# Mutating a nanobody against an ArsR family regulator

Target, an ArsR family transcriptional regulator from Thermovirga: MICYNDNKNYERKVEILKAMAHPVRLAILEKLRAGDMCACVIADMFESDRTTVSKHLAILKKAGLVDDIKEGRNIIYHLKMPCILDVMPCIEKVINQERERKCCSSGSE

Starting nanobody: QVQLQESGGGLVQAGGSLRLSCAASGSISGYDAMTWYRQAPGKQREWVATMLSDGRTYYASSVEGRFTLSRDNAKNTVYLQMNSLKPEDTAVYYCNLWEPYDHYWGQGTQVTVSS

Residues are numbered sequentially along each chain, without an antibody numbering scheme. All structures here were modeled, and every effect on binding is a prediction, not a measurement.

The site combined helical target residues, including K31, A34, C40, V41, D44 and M45, with the G35–C38 loop and strand residue I76. Binder W98 in CDR3 lay against target K31, M37 and M45. In CDR2, binder T50, L52 and Y58 covered target C40, V41 and D44, while binder R56 formed a salt bridge with that aspartate. Each variant was made from, and compared with, the best design so far, called the incumbent.

## L52K/D102I

L52K/D102I was disfavored by the calculation. Binder L52 had rested against target D44, while binder D102 in CDR3 had no stable partner. A lysine might have paired with D44, but the variant could not be placed reliably, leaving the cause unresolved.

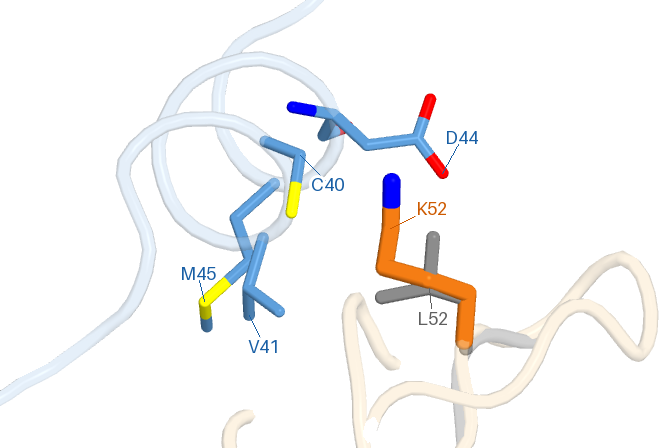
L52K, with the variant overlaid on the earlier pose, showing the old side chain in gray, the new in orange, and target C40, V41, D44 and M45 in blue. The close-ups each come from a single predicted structure, whose polar contacts are dashed; the discussion ignores those that don't recur across predictions.

## Y58V/P100W

Predicted affinity was much lower with Y58V/P100W. The binder's Y58 ring had covered target C40 and V41, whereas P100 in CDR3 made no lasting contact. No dependable pose emerged. Valine may have been too short, tryptophan too bulky, or both.

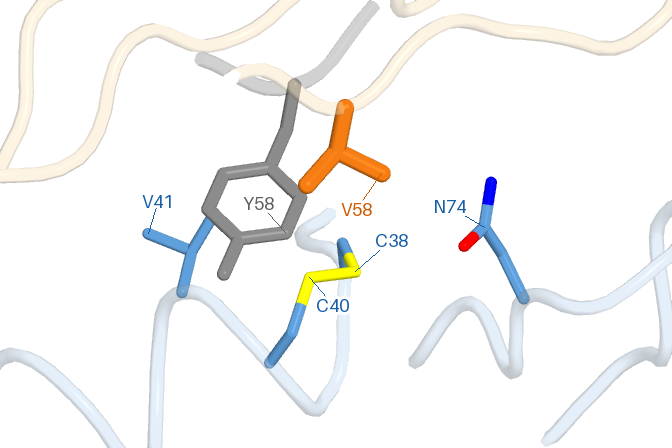
Y58V beside target C38, C40, V41 and N74.

## S29A/W98F

S29A/W98F was favored by the calculation and became the incumbent. Binder position 29 in CDR1 had no steady contact before or after. F98 kept the tryptophan's contacts with target K31, M37 and M45 and added A34. The smaller ring plausibly fitted this largely nonpolar patch better, although the mutations were not tested separately.

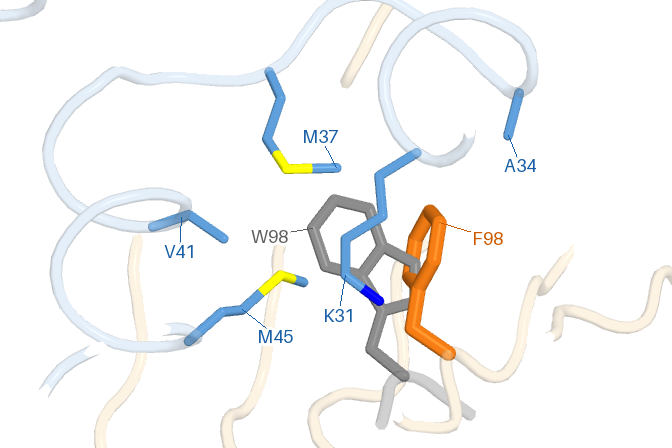
W98F among target K31, A34, M37, V41 and M45.

## Y101P

Y101P was predicted to be helpful and was carried forward. The CDR3 tyrosine had no stable partner, and proline only grazed target E30. Elsewhere, binder W47, L52 and Y58 gained contacts with target M37, M45 and D44, respectively. Binder F98 lost target A34 and M37, and binder D32 lost a salt bridge to target K31. Because proline restricts the backbone, the benefit may have come from loop shape.

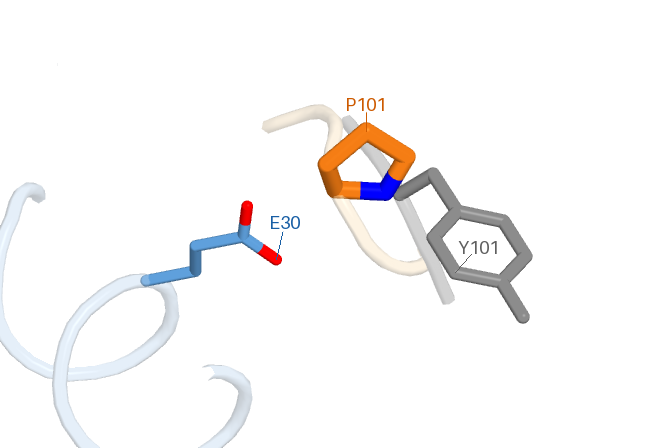
Y101P near target E30, with the old binder overlaid on the new pose.

## Y58F/P101G

The calculation strongly disfavored Y58F/P101G. Binder F58 still covered target C40, V41 and D44, but lacked the hydroxyl through which tyrosine had hydrogen-bonded to D44. Binder G101 lost the light contact with target E30, and binder F98 also left that residue. The missing bond, a more flexible CDR3, or both could explain the result.

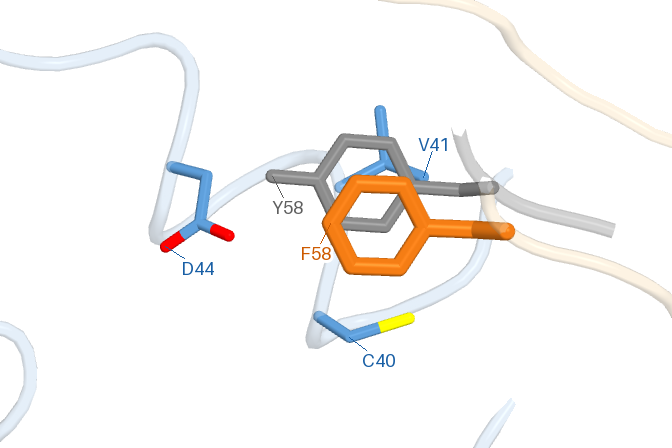
Y58F against target C40, V41 and D44.

## Y58H/P100L

Predicted affinity was higher with Y58H/P100L, which became the new incumbent. Binder H58 retained the contacts with target C40 and V41 and the hydrogen bond to D44, as a ring with polar nitrogens can. Binder L100 reached target A27 and E30, where proline had held no contact. Binder R56 also gained a salt bridge to target E47, while binder A33 left target M45. The added nonpolar coverage is an attractive explanation, but neither mutation was isolated.

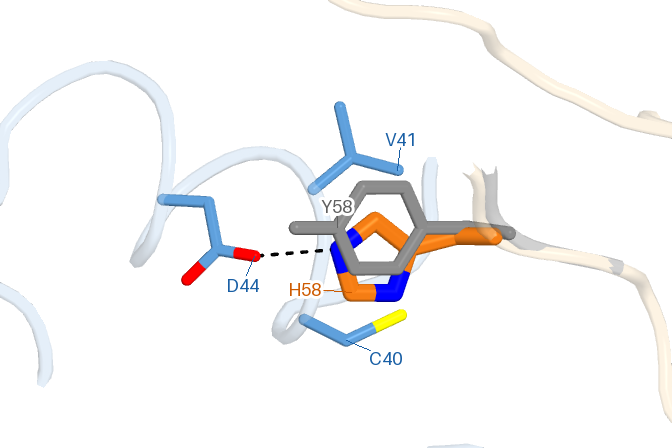
Y58H against target C40, V41 and D44.

## T35A/R56N

T35A/R56N was predicted to be very harmful. In CDR1, alanine removed the hydrogen bond from binder T35 to target K31. Binder R56 had formed salt bridges with target D44 and E47 and a hydrogen bond to the D44 backbone; neutral N56 offered only a hydrogen bond to D44. Binder D54 also came close to target D44, bringing like charges together. The losses in either loop could have mattered.

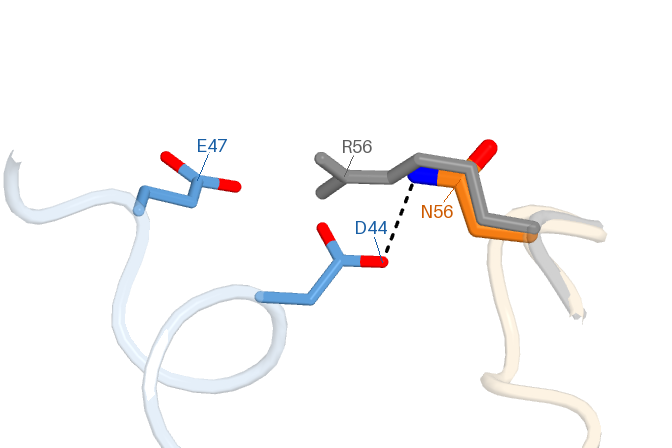
R56N near target D44 and E47.

## L52Y

L52Y alone gave a much lower predicted affinity. The tyrosine kept the leucine's contacts with target D44 and M45 and added V41, but binder T35 lost its hydrogen bond to target K31. The larger ring may have shifted the binder, showing that an added contact need not improve a design.

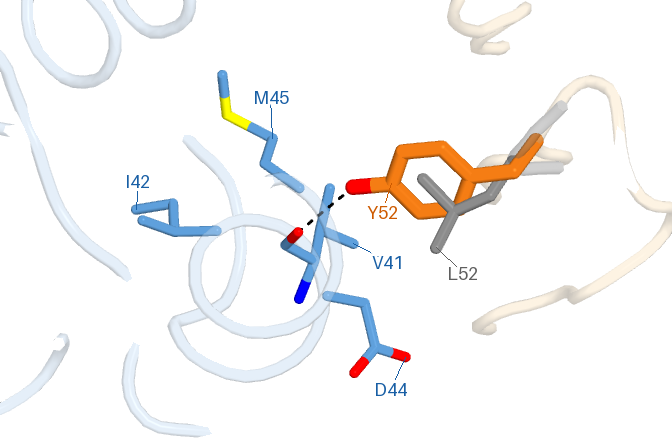
L52Y among target V41, I42, D44 and M45.

## T50L/H58L

T50L/H58L was strongly disfavored by the calculation, and its pose was uncertain. Binder T50 had sat against target V41, with binder H58 covering C40 and V41 and bonding to D44. Leucine cannot make that hydrogen bond, and at position 50 its greater length may have caused crowding.

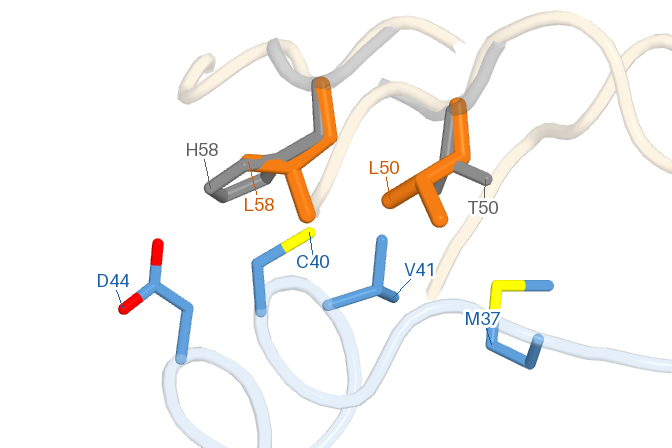
H58L and T50L near target M37, C40, V41 and D44, with the variant overlaid on the earlier pose.

## G30N

G30N was predicted to be harmless but offered no clear gain, so the incumbent stayed. Neither residue at this CDR1 position engaged the target consistently, which probably explains the tolerance.

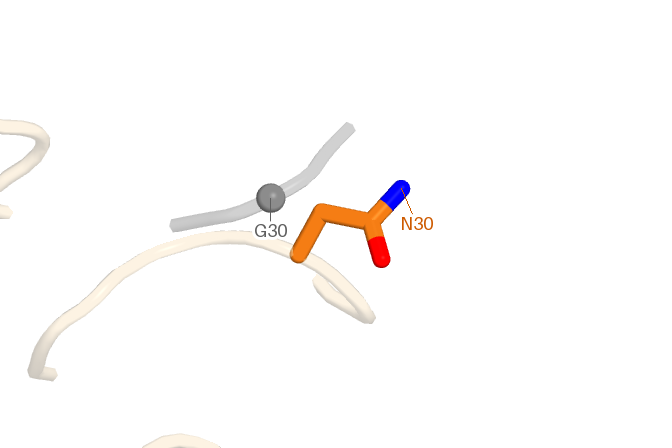
G30N, with no target residue near enough to draw.

## D32P/Y59E

Predicted affinity was lower with D32P/Y59E. Proline removed a glancing contact between binder position 32 in CDR1 and target M45, while binder position 59 in CDR2 still just brushed target N74. Binder R56 and H103 lost hydrogen bonds to the backbones of target D44 and K31, respectively, although binder Y37 gained one to G35. The effect therefore seemed indirect.

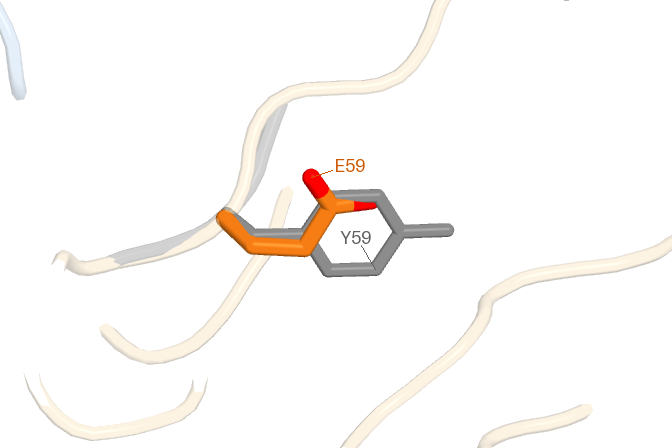
Y59E, with no target residue within drawing range.

## R56K/N96F

R56K/N96F was predicted to be very harmful. Binder K56 kept the salt bridge to target E47 but lost all of arginine's contacts with D44. In CDR3, binder F96 pressed against target A34, which asparagine had only skimmed, and the bond between binder T35 and target K31 disappeared. Lysine may be unable to span both acids as arginine's broad guanidinium group did, though the new ring could also have been responsible.

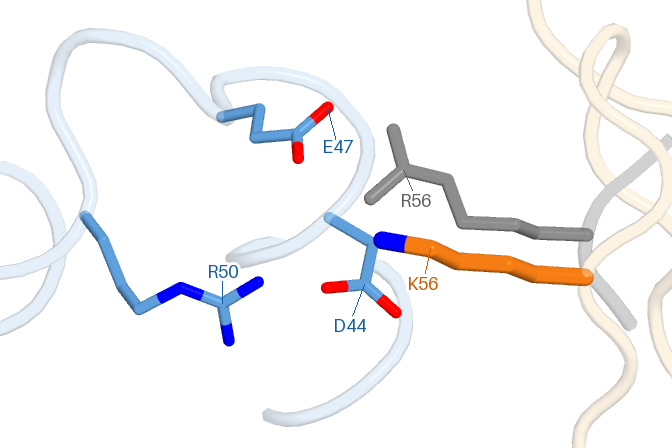
R56K near target D44, E47 and R50.

## T35S/L52V

The calculation disfavored T35S/L52V. Despite keeping a hydroxyl, binder S35 lost the hydrogen bond to target K31 and made only faint contact with K31 and M37. The shorter binder V52 touched target D44 but no longer reached M45, and binder R56 lost its salt bridge to target E47. Both smaller side chains may have loosened the fit.

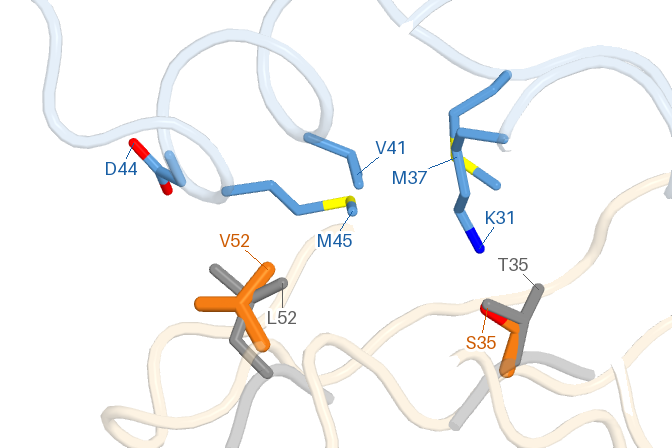
L52V and T35S among target K31, M37, V41, D44 and M45.

## N96K/F98G

Predicted affinity was far lower with N96K/F98G. Binder K96 leaned on target A34 and hydrogen-bonded to its backbone, improving on asparagine's slight contact. However, glycine removed the binder ring that had covered target E30, K31 and M45, and binder T35 again lost its bond to K31. The vacated space probably outweighed the new bond.

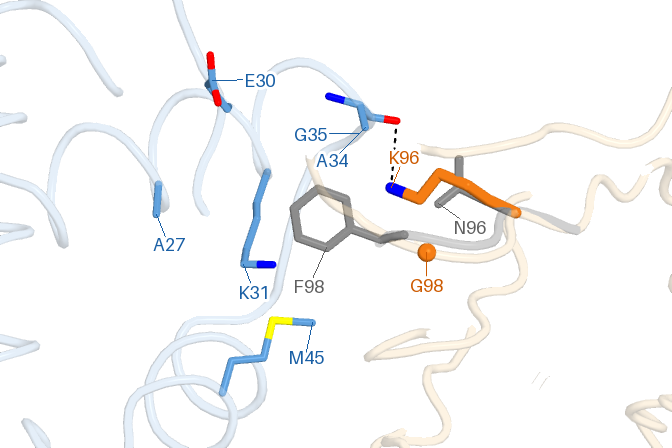
F98G and N96K beside target A27, E30, K31, A34, G35 and M45.

## L52I

L52I left predicted affinity essentially unchanged and was not adopted. Like leucine, the binder's isoleucine contacted target D44 and M45. Together with the lysine, tyrosine and valine variants, this suggested that the position suited an aliphatic side chain of about leucine's size.

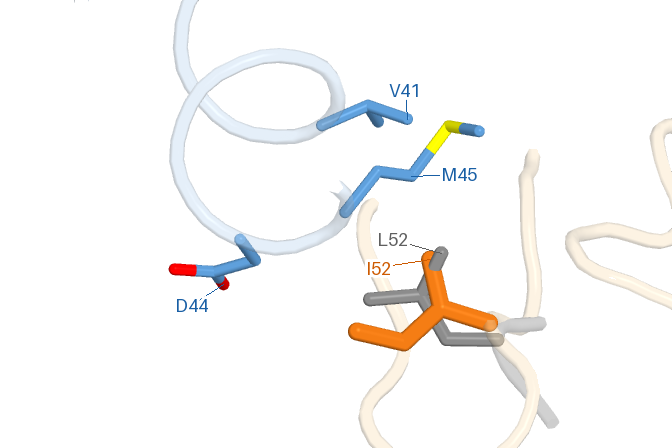
L52I beside target V41, D44 and M45.

## T50L/L100V

T50L/L100V was strongly disfavored by the calculation and yielded no trustworthy pose. It enlarged the binder residue facing target V41 and shortened the one reaching target A27 and E30. Both variants containing T50L had now lost a reliable pose, suggesting little room there, although each carried a second mutation.

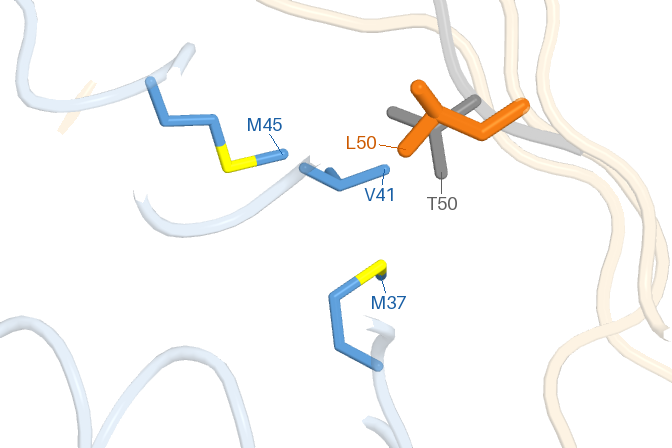
T50L near target M37, V41 and M45.

## The resulting design and what the target wants

The best design carried S29A/Y58H/W98F/L100 in place of the starting residues, together with Y101P. It was strongly favored over the start by the calculation, and its interface was modeled with confidence.

Its sequence: QVQLQESGGGLVQAGGSLRLSCAASGSIAGYDAMTWYRQAPGKQREWVATMLSDGRTHYASSVEGRFTLSRDNAKNTVYLQMNSLKPEDTAVYYCNLFELPDHYWGQGTQVTVSS

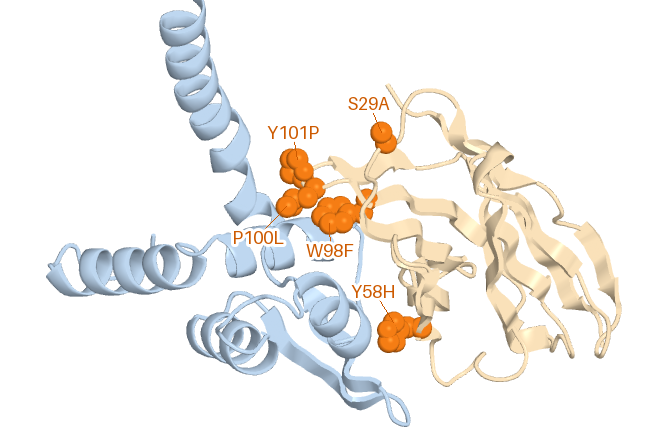
The final complex, with the target in pale blue, the binder in pale orange and side chains that differ from the start as orange spheres.

Along the target helix bearing A27, E30, K31 and A34, the predictions favored nonpolar coverage from CDR3: a phenyl ring at binder position 98, leucine at 100 and proline at 101. Of these, only the proline was tested alone. They also favored threonine at binder position 35, since every variant seen to lose its hydrogen bond to target K31 was disfavored.

Around target C40–E47, the predictions favored a close fit combined with polar partners for the acids. That meant a small threonine at binder position 50, leucine or isoleucine at 52, arginine at 56 to span target D44 and E47, and a ring at 58 able to hydrogen-bond to D44. Binder framework residues Y37, W47, S61, E64 and W105 supplied further contacts but were never varied.

The calculations argued against a bulky ring at binder position 52 and, less directly because the mutations came in pairs, against leucine at 50, replacing R56, a purely nonpolar residue at 58, and glycine at 98 or 101.